Reshaping a minibinder against a BON domain protein

Our starting design is an 81-residue minibinder that lays two helices across a helical face and a neighboring strand of its target, a BON domain-containing protein from Hyphomicrobiales. Every structure and every change in binding here is computed, with nothing measured in the lab.

The target sequence: MADVNEVERALADAIEKRMLEGAGKLSGVKTVDGVVQVTFLGVTDDAHVFDTLSGALLDLRILLEVQPDLDVKIRRK

The starting design: MSKKKKKEKLALILRRIMLDILESKKKGMRKEAEKIIKKKDGDDEDDVWDVLQKMLKIWLKALKQAIKQVEEIIEEIEKNQ

From the binder's first helix, Lys26 and Arg30 form salt bridges with target Asp51. Along the second, Leu56, Trp59, Leu60, Leu63 and Ile67 cover a hydrophobic stretch that includes target Phe50, Leu57, Leu58 and Leu64. Binder Trp49 sits toward one end, while Gln53 and Lys64 hydrogen-bond to the target's backbone. Each variant is built on the best design so far, which we call the parent sequence.

With glutamate 34 to tryptophan, leucine 52 to tyrosine and glutamine 53 to aspartate, the binder is predicted to hold the target far less firmly. Gln53 hydrogen-bonds to the backbone of target Val72 and Ile74, whereas the shorter aspartate hardly reaches that strand. This loss may outweigh the new contacts of Tyr52 with target Ala47 and Phe50. Trp34 finds no lasting partner.

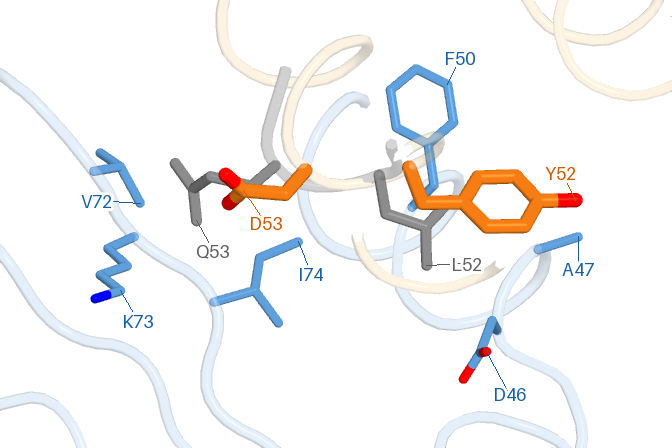
Leucine 52 to tyrosine and glutamine 53 to aspartate near target Asp46, Phe50, Val72 and Ile74, with old side chains gray, new ones orange and target residues blue. Each close-up shows one of several predicted models, with close polar atoms joined by dashes; the text follows the consensus of the predictions, so the two can differ.

Once we change tryptophan 59 to tyrosine and glutamine 65 to alanine, the binder is expected to grip about as tightly as the parent sequence, which we keep. Tyrosine gives up target Leu57, Leu58 and a backbone hydrogen bond to Ser54, but stays against Ser54 and picks up Phe50. That looks like an even trade. Binder position 65 makes no stable contact either way.

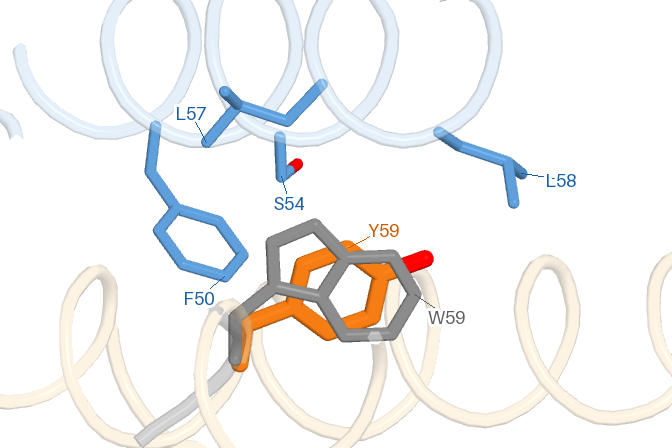
Tryptophan 59 to tyrosine, with target Phe50, Ser54, Leu57 and Leu58.

The variant carrying glutamine 53 to alanine and lysine 57 to histidine is a weaker binder in the prediction. Alanine still touches target Ile74, but its side chain cannot hydrogen-bond, and the shorter, mostly neutral histidine loses the salt bridge to target Asp71. Either loss could loosen the hold on the strand.

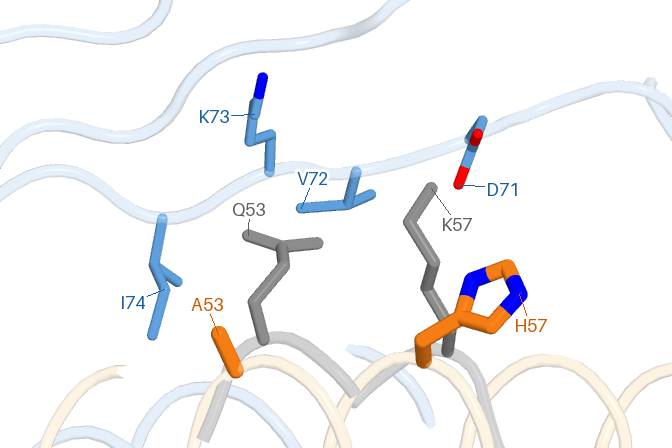
Glutamine 53 to alanine and lysine 57 to histidine, beside target Asp71 through Ile74.

Changing glutamate 45 to tryptophan, methionine 55 to leucine and isoleucine 67 to aspartate likely makes a much looser binder. Asp67 gains a salt bridge with target Arg61, but it abandons Leu64 and puts a negative charge beside Glu65, a plausible cost. Trp45 only grazes the target, and Leu55 keeps the contact with target Phe50.

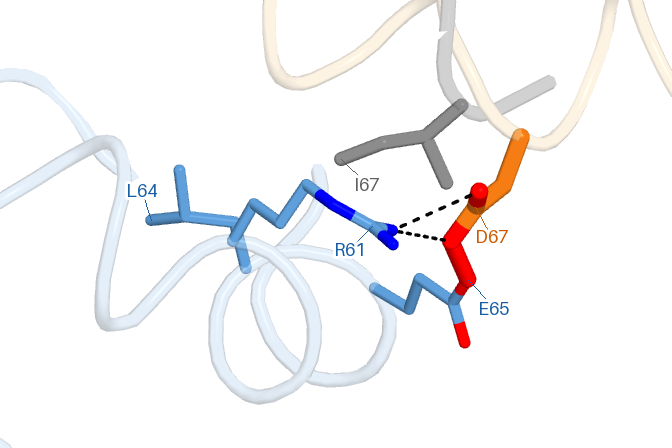
Isoleucine 67 to aspartate, among target Arg61, Leu64 and Glu65.

Relative to the parent sequence, leucine 56 to valine with glutamate 71 to arginine is predicted to bind better. Valine keeps target Phe50 and Leu53, exchanging Ser54 and Ile74 for Val72. Arg71 has no regular partner, but the change removes an acid from beside target Glu65, which now pairs with binder Arg15. Relieved repulsion or a better fit could be responsible, and we cannot separate them. Both changes enter the parent sequence.

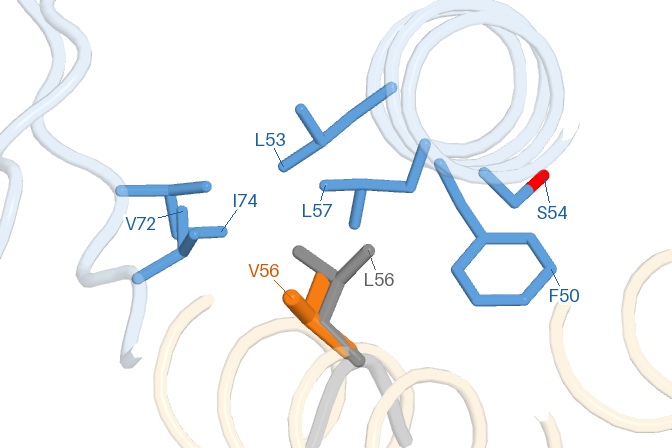
Leucine 56 to valine, with target Phe50, Leu53, Val72 and Ile74.

Versus this new parent sequence, leucine 19 to lysine with leucine 52 to alanine is computed to bind far worse. Lys19 stays against target Arg61 but leaves Leu58, and Ala52 scarcely reaches target Asp46, where the leucine rested. Binder Trp49 also loses its hydrogen bond to that aspartate. Thinner packing from both helices may explain the drop.

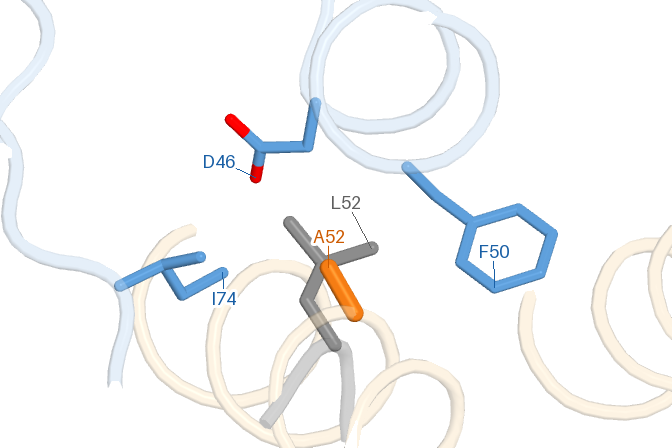
Leucine 52 to alanine, near target Asp46, Phe50 and Ile74.

With methionine 29 to phenylalanine, glutamate 34 to glutamine and lysine 57 to arginine, the modelled binder holds the target much less firmly. Yet Phe29 still meets target Phe50, Gln34 remains peripheral, and Arg57 preserves the salt bridge to target Asp71. Binder Arg30 does slip off Phe50, but the contacts do not really explain so large a loss.

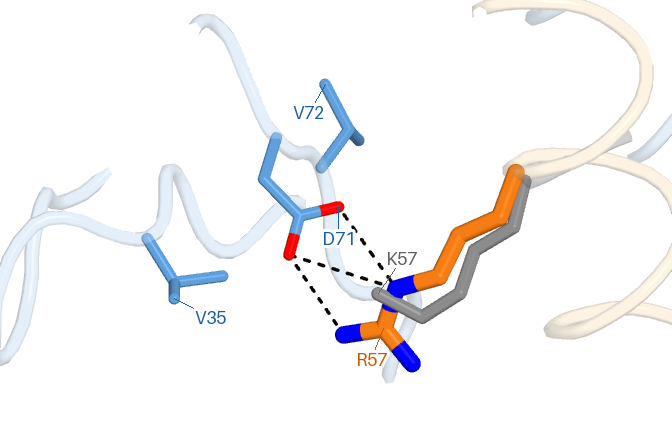
Lysine 57 to arginine, with target Val35, Asp71 and Val72.

Once we change arginine 30 to glutamine, leucine 52 to proline and leucine 60 to histidine, the predicted grip is far looser. No reliable bound arrangement emerges, so we can only reason from the parent sequence. Glutamine lacks the charge that pairs with target Asp51, proline tends to break a helix, and histidine would bring polar atoms against target Leu57 and Leu64.

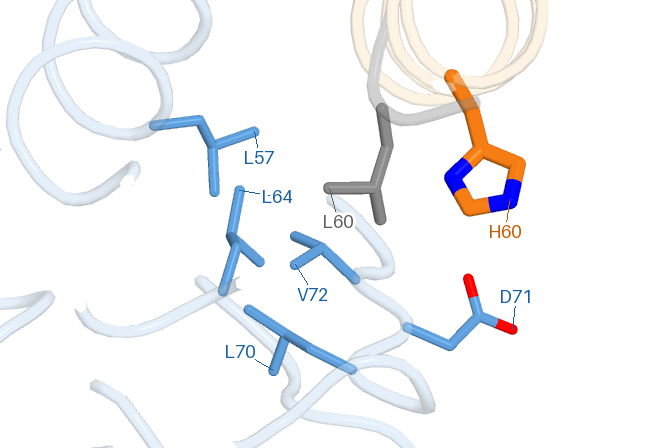
Leucine 60 to histidine, overlaid on the earlier design's pose, with target Leu57, Leu64 and Asp71.

As a variant of the parent sequence, isoleucine 37 to methionine with tryptophan 59 to histidine is predicted to be a much weaker binder. Histidine keeps the backbone hydrogen bond to target Ser54 but loses Phe50 and Leu58, while Met37 largely lets go of target Asp46 and Ala47. That hydrogen bond apparently cannot make up for the missing packing.

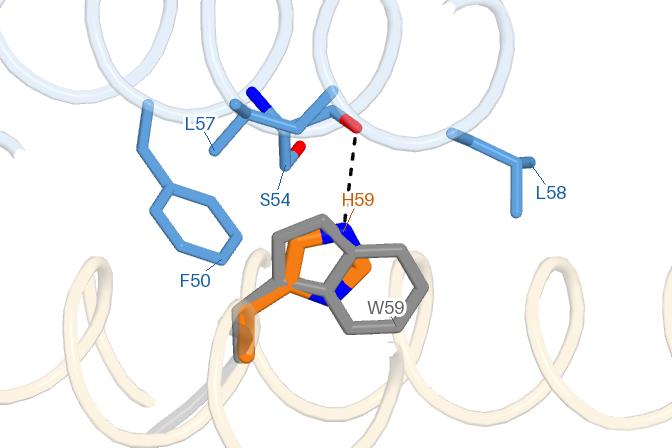
Tryptophan 59 to histidine, beside target Phe50, Ser54, Leu57 and Leu58.

Changing arginine 30 to tyrosine and glutamate 34 to aspartate is expected to make a looser binder. Tyr30 hydrogen-bonds to target Asp51 and the backbone of Ala47, but the salt bridge is gone, and Asp34 has no stable contact. Farther along the helix, binder Arg15, Leu19 and Leu22 each lose a contact, suggesting that the first helix sits less well.

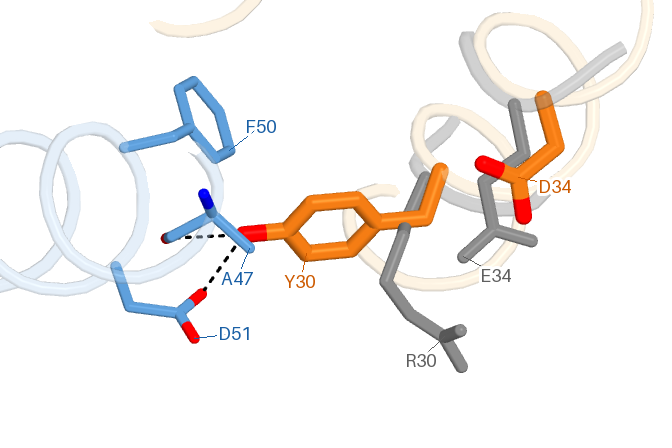
Arginine 30 to tyrosine and glutamate 34 to aspartate, with the old binder overlaid on the new pose, near target Ala47, Phe50 and Asp51.

Relative to the parent sequence, arginine 30 to valine, glutamine 53 to glycine and tryptophan 59 to asparagine are together predicted to bind far worse. The binder cannot be placed with confidence. Presumably it is too much to remove the salt bridge to target Asp51, the hydrogen bonds to the strand and the aromatic cover around target Ser54 all at once.

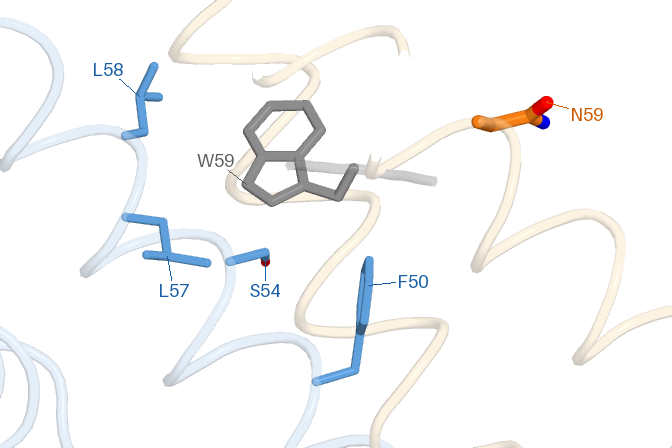
Tryptophan 59 to asparagine, overlaid on the earlier design's pose, with target Phe50, Ser54, Leu57 and Leu58.

Versus the parent sequence, the combination of arginine 30 to tyrosine, tryptophan 59 to glutamine and lysine 64 to phenylalanine is computed to bind much worse. Again the placement is uncertain. Beyond the lost charge at 30 and ring at 59, phenylalanine cannot donate the hydrogen bonds that Lys64 makes to the backbone of target Pro68 and Leu70. Any of these could contribute.

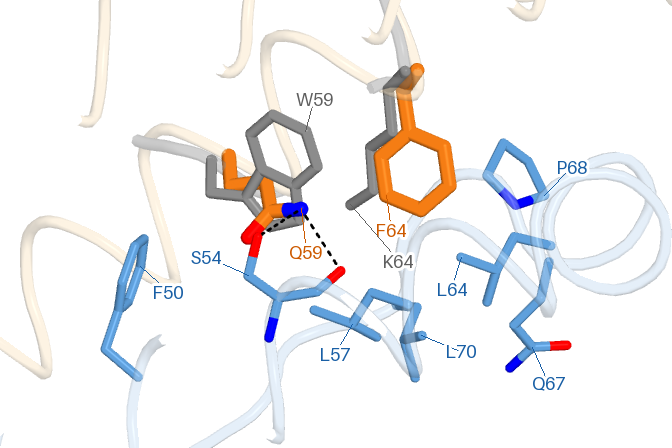
Tryptophan 59 to glutamine and lysine 64 to phenylalanine, with target Phe50, Ser54, Pro68 and Leu70.

With methionine 55 to proline and leucine 63 to lysine, the binder is predicted to hold the target far less firmly, and it has no dependable bound structure. In the parent sequence, Met55 rests on target Phe50, and Leu63 nestles among target Leu57, Leu58 and Leu64. Proline probably distorts the helix, and a charge among three leucines should be costly.

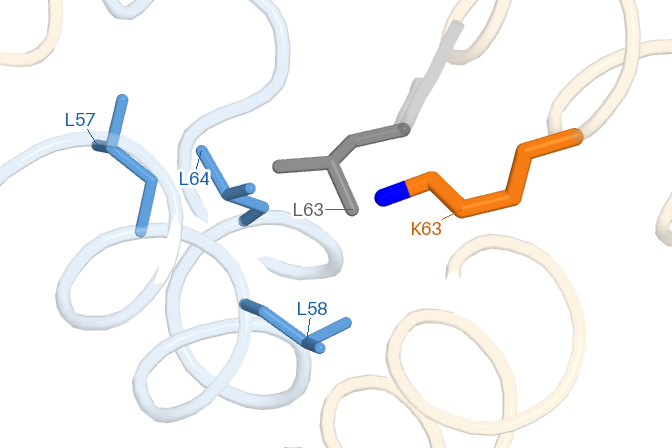
Leucine 63 to lysine, overlaid on the earlier design's pose, among target Leu57, Leu58 and Leu64.

Once we change arginine 15 to isoleucine, glutamate 23 to tyrosine and glutamine 53 to threonine, the expected grip is much looser. The first two changes erase salt bridges to target Glu65 and Arg18. Threonine keeps the backbone hydrogen bond to target Ile74 but misses Val72. The loss may therefore be spread over polar contacts on both helices.

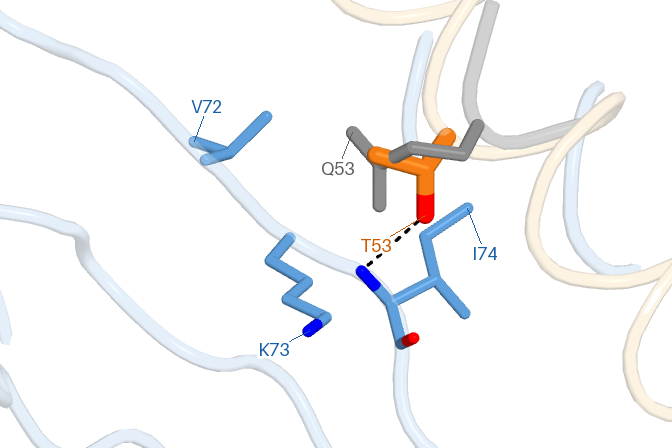
Glutamine 53 to threonine, beside target Val72, Lys73 and Ile74.

The variant carrying arginine 16 to glutamate, tryptophan 49 to methionine and tryptophan 59 to tyrosine is a stronger binder in the prediction. Met49 keeps target Ile74 and Arg76 but sheds the tryptophan's other contacts, including its hydrogen bond to Asp46. Tyr59 again lies on target Phe50 and Ser54, Glu16 has no lasting contact, and binder Arg30 gains a hydrogen bond to target His48. Since Tyr59 appeared earlier without a gain, the other changes may matter more, though the contacts offer no clear reason. All three enter the parent sequence.

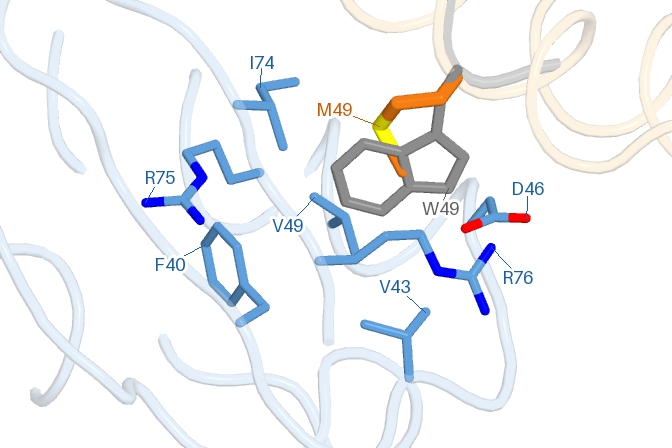
Tryptophan 49 to methionine, with target Val43, Asp46, Ile74 and Arg76.

Changing glutamate 23 to aspartate and leucine 63 to glutamate is predicted to make a far looser binder than this updated parent sequence. With no trustworthy complex to inspect, we infer that the target's leucine cluster suits a negative charge no better than a positive one. The shorter Asp23 might also struggle to reach target Arg18.

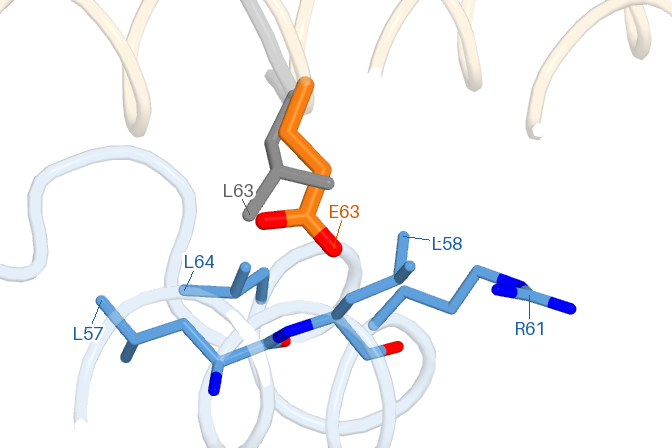
Leucine 63 to glutamate, with target Leu57, Leu58, Arg61 and Leu64.

Relative to the parent sequence, alanine 33 to glutamate, valine 48 to histidine and glutamine 53 to aspartate are together expected to bind much worse. His48 adds a hydrogen bond to target Asp46, but Glu33 leaves target Ala47, and Asp53 bonds only to the backbone of target Ile74, losing Val72 and Lys73. Glutamine may suit this strand because its longer side chain can both donate and accept hydrogen bonds.

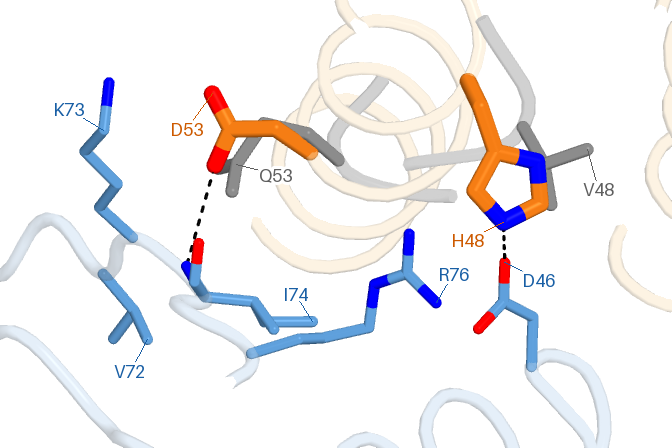
Glutamine 53 to aspartate and valine 48 to histidine, near target Asp46, Val72, Lys73 and Ile74.

Versus the parent sequence, leucine 52 to alanine with valine 56 to serine is computed to bind worse. Ala52 maintains contact with target Asp46 this time, but Ser56 only brushes target Phe50, Leu53 and Ile74, where valine sat snugly. A small polar side chain probably leaves that hydrophobic spot underfilled.

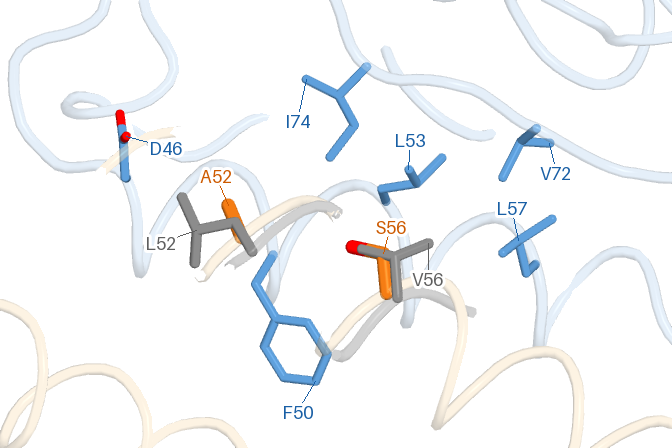
Valine 56 to serine and leucine 52 to alanine, with target Asp46, Phe50, Leu53 and Ile74.

The best design overall thus carries arginine 16 to glutamate, tryptophan 49 to methionine, leucine 56 to valine, tryptophan 59 to tyrosine and glutamate 71 to arginine. It is predicted to bind better than the starting design, and its interface is modelled with confidence.

The final sequence: MSKKKKKEKLALILREIMLDILESKKKGMRKEAEKIIKKKDGDDEDDVMDVLQKMVKIYLKALKQAIKQVREIIEEIEKNQ

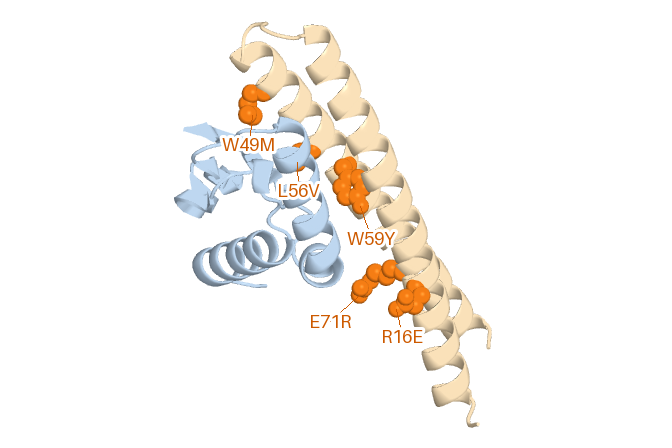
The whole final complex, with the target pale blue, the binder pale orange and side chains that differ from the start as orange spheres.

So what does this target want? Because the changes come in groups, each preference is an inference. The predictions favor a nonpolar stripe on the binder's second helix, with Val56, Leu60, Leu63 and Ile67 covering target Phe50 and the leucines beyond it, and with Leu52 kept alongside. Binder position 59 appears to need a large aromatic ring, either tyrosine or tryptophan, while methionine is enough at 49.

Around that stripe, the predictions favor binder Gln53 for the strand's backbone and Lys64 for the neighboring loop. They also favor complementary charges, with binder Lys26 and Arg30 against target Asp51, Lys57 against target Asp71, Glu23 against target Arg18, and Arg15 against target Glu65. They argue against acids near that Glu65, charged or small polar side chains in the hydrophobic stripe, shorter replacements for Gln53, and proline within the second helix.